# Fitting an antibody to a staphylococcal peptidase domain

Our starting design is an antibody Fv that sits with both chains against the peptidase C51 domain of the probable autolysin LDP from Staphylococcus aureus.

Here is the target: VPTVPVAHNYNKSVANRGNLYAYGNCTYYAFDRRAQLGRSIGSLWGNANNWNYAAKVAGFKVDKTPEVGAIFQTAAGPYGHVGVVESVNPNGTITVSEMNYAGFNVKSSRTILNPGKYNYIH

And here is the antibody: VH: EVQLVQSGAEVKKPGASVKVSCKASGYAFLGYFIHWVRQAPGQGLEWIGGILPVVGLTKYRRKFQGRVTMTADTSTSTVYMELSSLRSEDTAVYYCTRDNVLNIYGPLAYWGQGTLVTVSS VL: DVQVTQSPSSLSASVGDRVTITCRSSQSLIYYYGAGGLSWYLHKPGKAPQLLIYGASNRASGVPDRFSGSGSGTDFTLTISSLQPEDFATYYCLQHVSNRFTFGQGTKVEIK

Numbering runs sequentially along each chain. I label antibody residues heavy or light, and all others belong to the target. Every structure and outcome is a computed estimate, plausible but unmeasured.

The second heavy-chain loop leans on a helix carrying target Tyr53, Ala54 and Val57, while the third hydrogen-bonds to Asn25, Asn47 and Tyr79. The light chain gathers around the target loop at Gly77 and Pro78.

## Design 1

We swap in heavy N100G and L102N, and the result outperforms the start in silico. Heavy Gly100 keeps the backbone hydrogen bond to target Asn47. Where heavy Leu102 rested against Ala22 and Asn25, asparagine bonds through its backbone to Asn25 and touches Tyr79. A polar residue may suit these surroundings, though we cannot separate the swaps. Both carry forward.

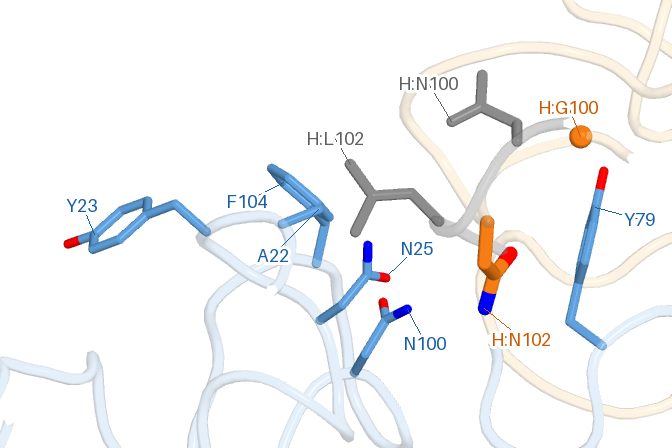
Heavy L102N and N100G, old side chains gray and new orange, with target Ala22, Asn25 and Tyr79 in blue. Dashes in these pictures mark polar contacts in a single prediction; the text goes by what most predictions agree on, which may be fewer bonds.

## Design 2

Light H96Y with V97D roughly matches the best design so far in silico. Tyrosine covers target Pro78 and Tyr79 as histidine did, suggesting that one polar ring can replace another. Aspartate keeps valine's contact with Gly77 and adds a hydrogen bond to its backbone. We keep neither.

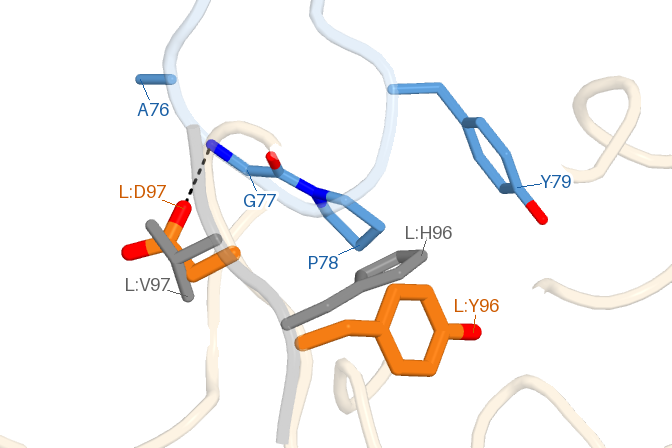
Light H96Y and V97D beside target Gly77, Pro78 and Tyr79.

## Design 3

With light Y32G and H96D, the design underperforms in silico. Glycine gives up tyrosine's bond to target Gly80 and its contact with His81, and only grazes Tyr101. Aspartate retains Pro78 but loses Tyr79. Removing two rings probably leaves too much surface uncovered.

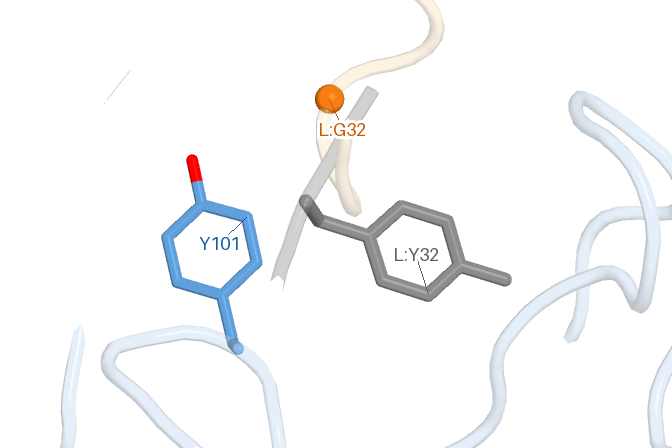
Light Y32G near target Tyr101, with the old binder overlaid on the new pose.

## Design 4

Heavy L52N with D99L underperforms badly in silico. Heavy Leu52 lay against target Asn50, and heavy Asp99 bonded to Asn47. The swaps reverse the polarity of both sites, but no reliable pose emerges to show which matters.

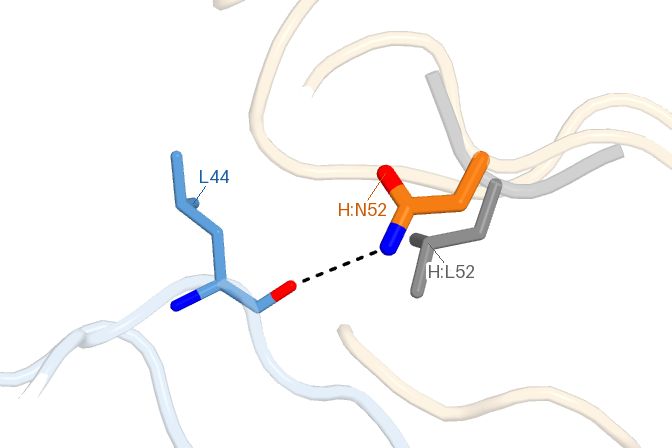
Heavy L52N near target Leu44, with the old binder overlaid on the new pose.

## Design 5

Next come heavy G31Y and V54L, which outperform the best design so far by a wide margin in silico. Where glycine only skimmed the surface, tyrosine lies against target Leu44, Trp45 and Ala54. Leucine extends valine's contact with Ala54 to Tyr53 and Val57. Together they probably bury more of this hydrophobic patch, and we keep both.

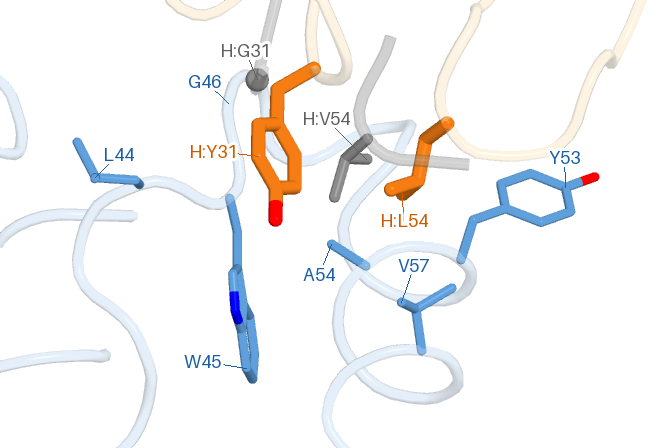
Heavy G31Y and V54L with target Leu44, Trp45, Tyr53, Ala54 and Val57.

## Design 6

Heavy P107G and light V97D make little difference in silico. Proline hardly reached target Tyr79, whereas glycine bonds to it through the backbone, and aspartate again bonds to Gly77. Losses elsewhere, including heavy Tyr31's contact with Leu44, may offset these gains.

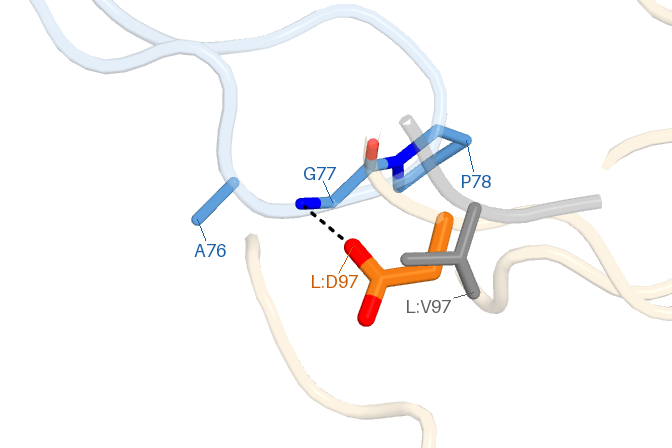
Light V97D beside target Ala76, Gly77 and Pro78.

## Design 7

Pairing light G36V with V97D gives a near tie in silico. The new valine only brushes target Pro78, as glycine did. Aspartate trades close contact with Gly77 for a hydrogen bond, apparently an even exchange.

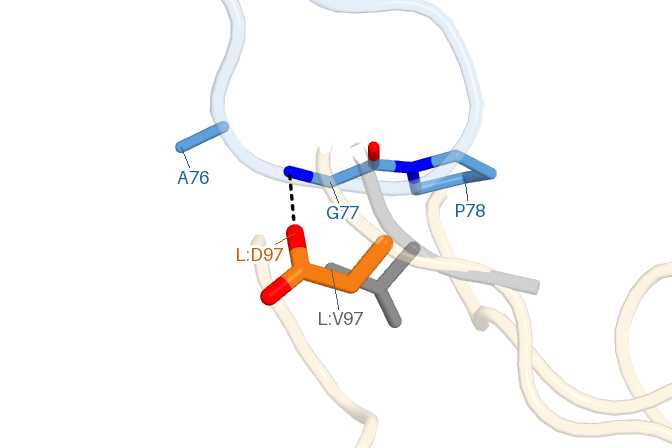
Light V97D with target Ala76, Gly77 and Pro78.

## Design 8

Heavy Y105E with light V97D performs about level in silico. Tyrosine scarcely met target Tyr79, so little seems lost when glutamate finds no steady partner. Aspartate bonds to Gly77 once more, perhaps only repaying the cost of shedding water.

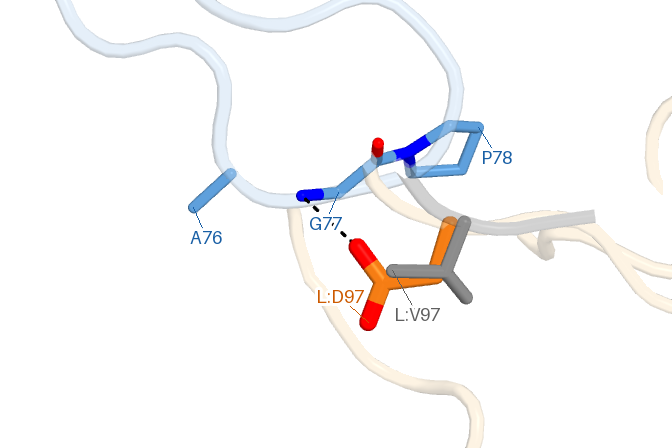
Target Ala76, Gly77 and Pro78 around light V97D.

## Design 9

Now we combine heavy P107G and light G36V, and the design underperforms sharply in silico. Both original residues had only glancing contacts. Light Val36 gains a backbone bond to target Tyr79, heavy Gly107 holds nothing steadily, and heavy Gly100 and Asn102 lose their bonds to Asn47. Each swap was tolerated in another pairing, so together they may displace the heavy loop.

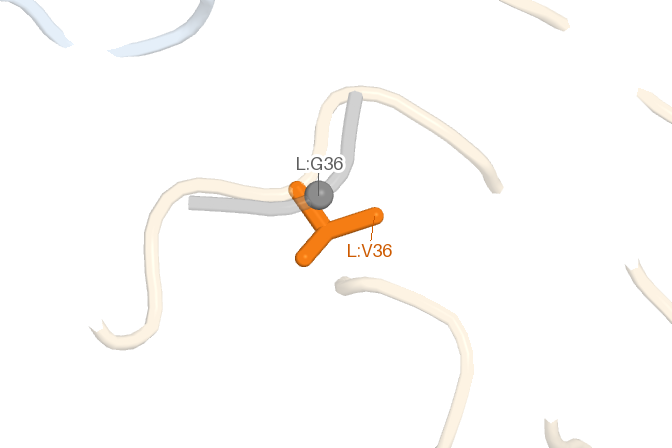
Light G36V, with no target residue close enough to draw.

## Design 10

Heavy Y32S and N102Q leave performance essentially unchanged in silico. Serine drops tyrosine's contact with target Gly46. Glutamine keeps asparagine's partners, Asn25, Asn47 and Tyr79, though it now bonds to Asn25 through its backbone. A longer neutral amide appears acceptable.

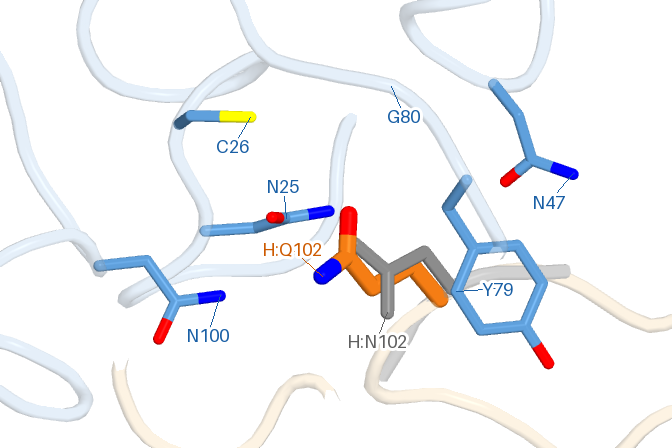
Heavy N102Q among target Asn25, Asn47 and Tyr79.

## Design 11

Take heavy N102L with light Y31S, and the design falls far behind in silico. Asparagine bonded to target Asn25 and Asn47, while tyrosine covered Gly77 and Pro78. Disturbing both anchors may be too much, but the new pose is too uncertain to interpret.

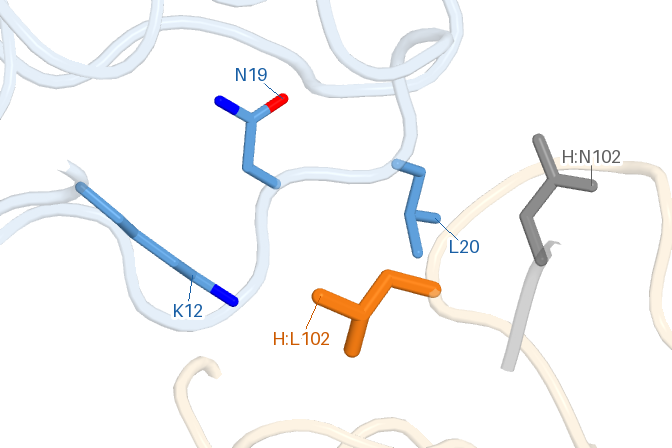
Heavy N102L near target Lys12, Asn19 and Leu20, with the old binder overlaid on the new pose.

## Design 12

Heavy N102K plus light Y33F underperforms heavily in silico. Lysine makes backbone bonds to target Asn25 and Asn47 but lacks asparagine's side-chain bond. Phenylalanine preserves tyrosine's contacts from Ala102 to Phe104, yet loses the backbone bond to Tyr101. The added charge may fit poorly, although either swap could be responsible.

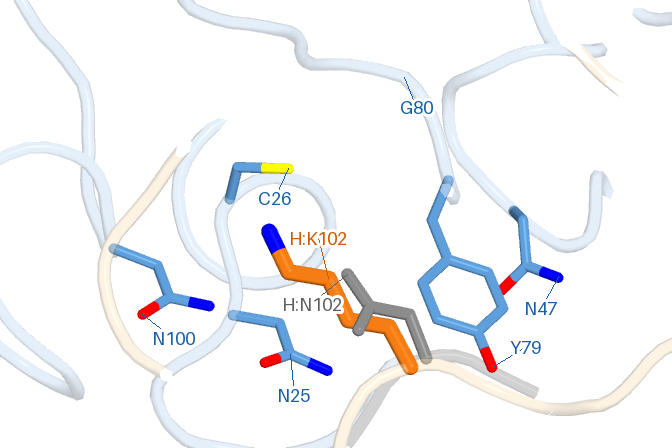
Heavy N102K among target Asn25, Asn47 and Tyr79.

## Design 13

With heavy N103G and Y105E, the design holds even in silico. Glycine surrenders asparagine's contacts with target Asn25 and Phe104 and its bond to target Asn100. Glutamate loses tyrosine's faint touch on Tyr79. Both original side chains seem dispensable here.

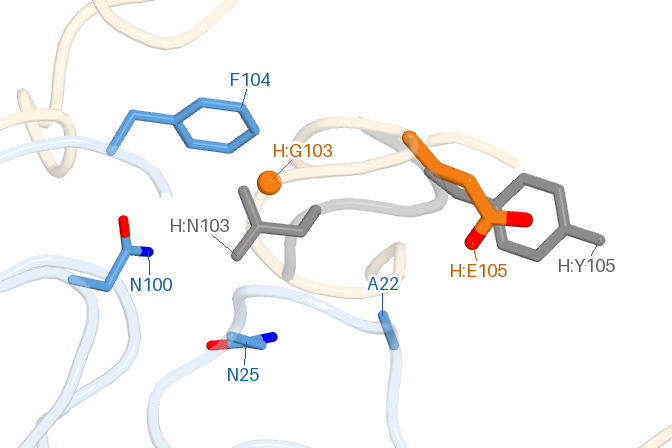
Heavy N103G and Y105E with target Asn25, Asn100 and Phe104.

## Design 14

Heavy P107W and light V97Y come out on a par with the best design so far in silico. Tryptophan turns a marginal contact into packing against target Pro78 and Tyr79, and tyrosine reaches Ala76 as well as Gly77. However, light His96 loses Tyr79, so the bulk may simply redistribute contacts.

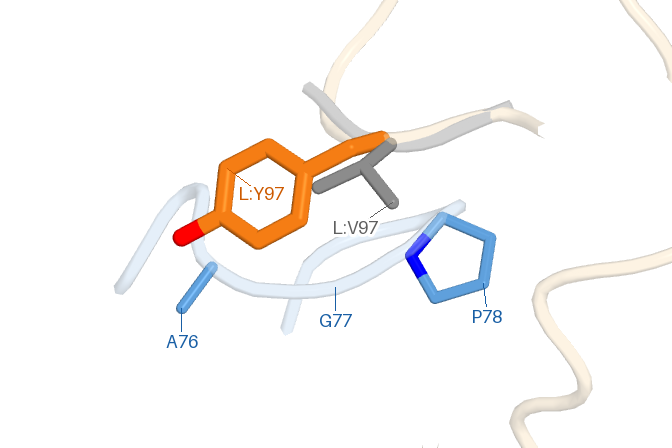
Light V97Y beside target Ala76, Gly77 and Pro78.

## Design 15

Light G36D with G37A underperforms in silico. Both glycines grazed target Pro78. Alanine now rests against it, while aspartate has no stable contact. Light Tyr31 loses Gly77, and light His96 loses its bond to Pro78, suggesting that the glycines help their neighbors settle.

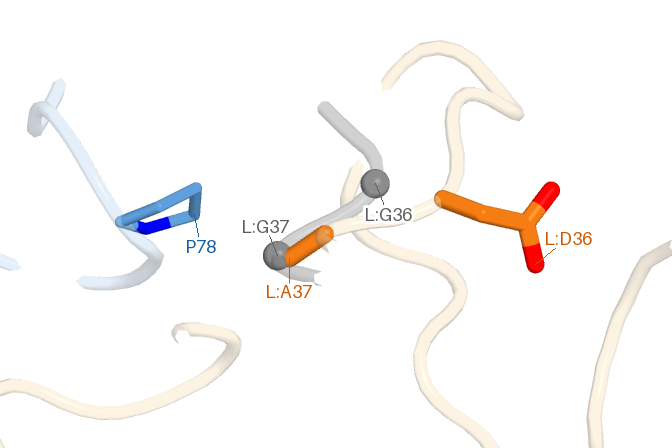
Light G36D and G37A near target Pro78.

## Design 16

When we introduce heavy P107I and light H96F, the design underperforms severely in silico. Proline scarcely touched the target, but histidine lay against Pro78 and Tyr79 and bonded to Pro78's backbone. Phenylalanine's ring cannot make that bond, which is a possible explanation, though we have no dependable pose to check.

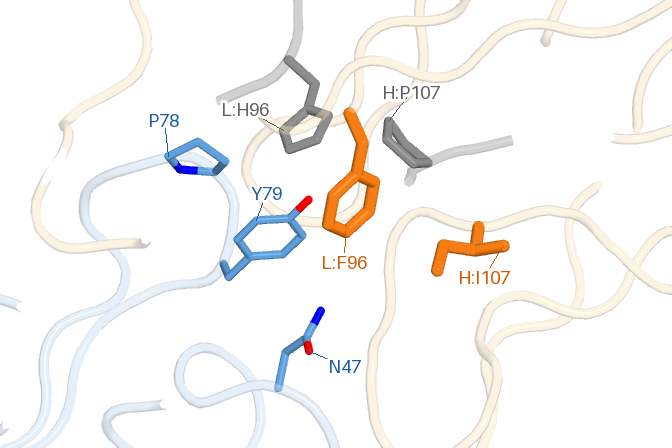
Light H96F and heavy P107I with target Asn47, Pro78 and Tyr79.

## Design 17

Heavy N103G with light Y32E outperforms the best design so far in silico. Glycine again sheds asparagine's contacts, just brushing target Ala22. Glutamate exchanges tyrosine's contacts at Gly80, His81 and Tyr101 for salt bridges to Arg110 and Lys117, and light Tyr33 also bonds to Arg110. Since heavy N103G brought no gain in design 13, charge pairing is the likelier cause, though it is never tested alone. Both swaps carry forward.

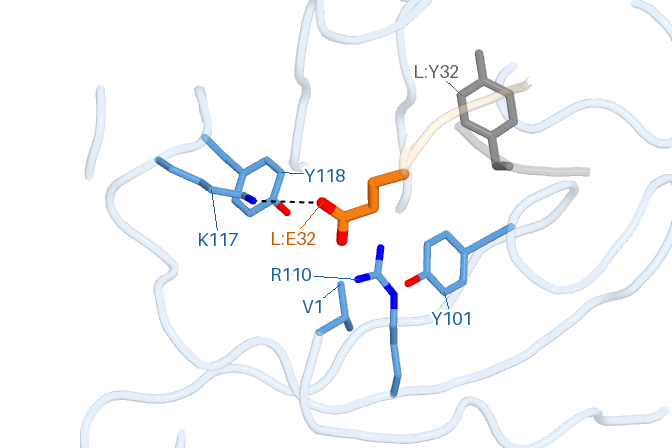
Light Y32E with target Tyr101, Arg110 and Lys117, with the old binder overlaid on the new pose.

## Design 18

Heavy L54Y and L57V underperform by a large margin in silico. Tyrosine keeps leucine's contacts with target Ala54 and Val57 but loses Tyr53, while heavy Val57 still reaches Tyr53. Heavy Tyr31 also slips off Ala54, so the larger ring may crowd this patch.

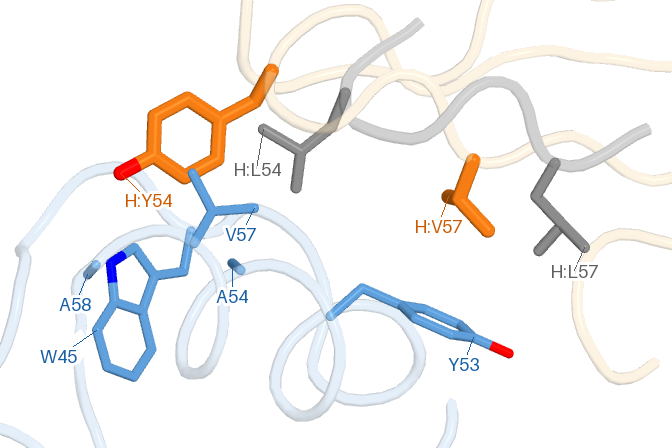
Heavy L54Y and L57V beside target Tyr53, Ala54 and Val57.

## Design 19

Swapping in heavy Y105N and light V97N makes the design underperform greatly in silico. Heavy Asn105 loses a faint contact with target Tyr79, and light Asn97 adds a bond to Gly77. These changes resemble design 8 and do not explain the drop. Heavy Asn102's lost bond to Asn47 may contribute.

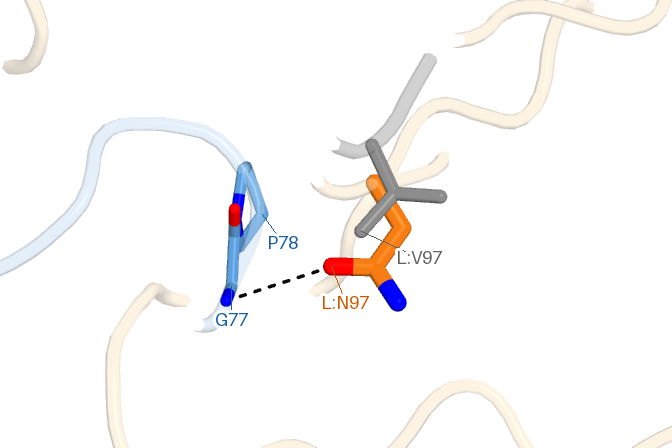
Light V97N beside target Gly77 and Pro78.

## What this target wants

The best overall is design 17, which far outperforms the start in silico and has a confidently predicted interface. It carries heavy G31Y, V54L, N100G, L102N and N103G, plus light Y32E.

Here is its sequence: VH: EVQLVQSGAEVKKPGASVKVSCKASGYAFLYYFIHWVRQAPGQGLEWIGGILPLVGLTKYRRKFQGRVTMTADTSTSTVYMELSSLRSEDTAVYYCTRDGVNGIYGPLAYWGQGTLVTVSS VL: DVQVTQSPSSLSASVGDRVTITCRSSQSLIYEYGAGGLSWYLHKPGKAPQLLIYGASNRASGVPDRFSGSGSGTDFTLTISSLQPEDFATYYCLQHVSNRFTFGQGTKVEIK

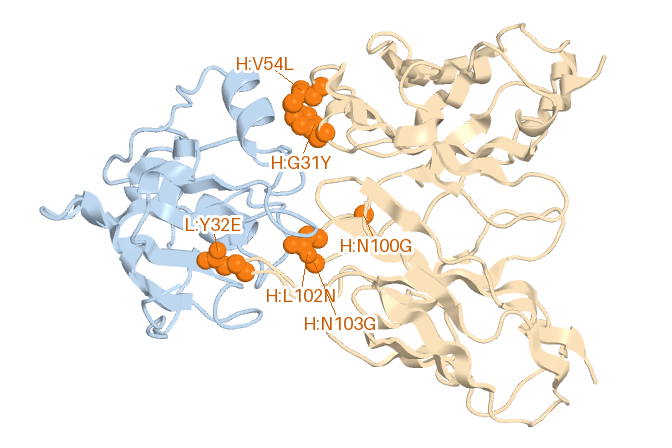
The final complex, target pale blue and binder pale orange, with side chains changed from the start as orange spheres.

The predictions favor hydrophobic cover over target Leu44, Trp45 and the nearby helix, from an aromatic at heavy 31 and leucines at heavy 54 and 57. Around target Asn25 and Asn47, they favor backbone hydrogen bonding, with glycine at heavy 100 and a neutral amide at heavy 102.

Along the target loop from Gly77 to Tyr79, they favor keeping light Tyr31, a polar ring at light 96 and the backbone bond from light Ser98. Opposite target Arg110 and Lys117, they favor glutamate at light 32, supported by light Tyr33.

Because the swaps come in pairs, our cautions are tentative. The predictions discourage lysine at heavy 102, extra bulk at heavy 54, reversing polarity at heavy 52 and 99 together, and replacing both glycines at light 36 and 37. And an extra hydrogen bond, like that from light 97, need not improve predicted binding.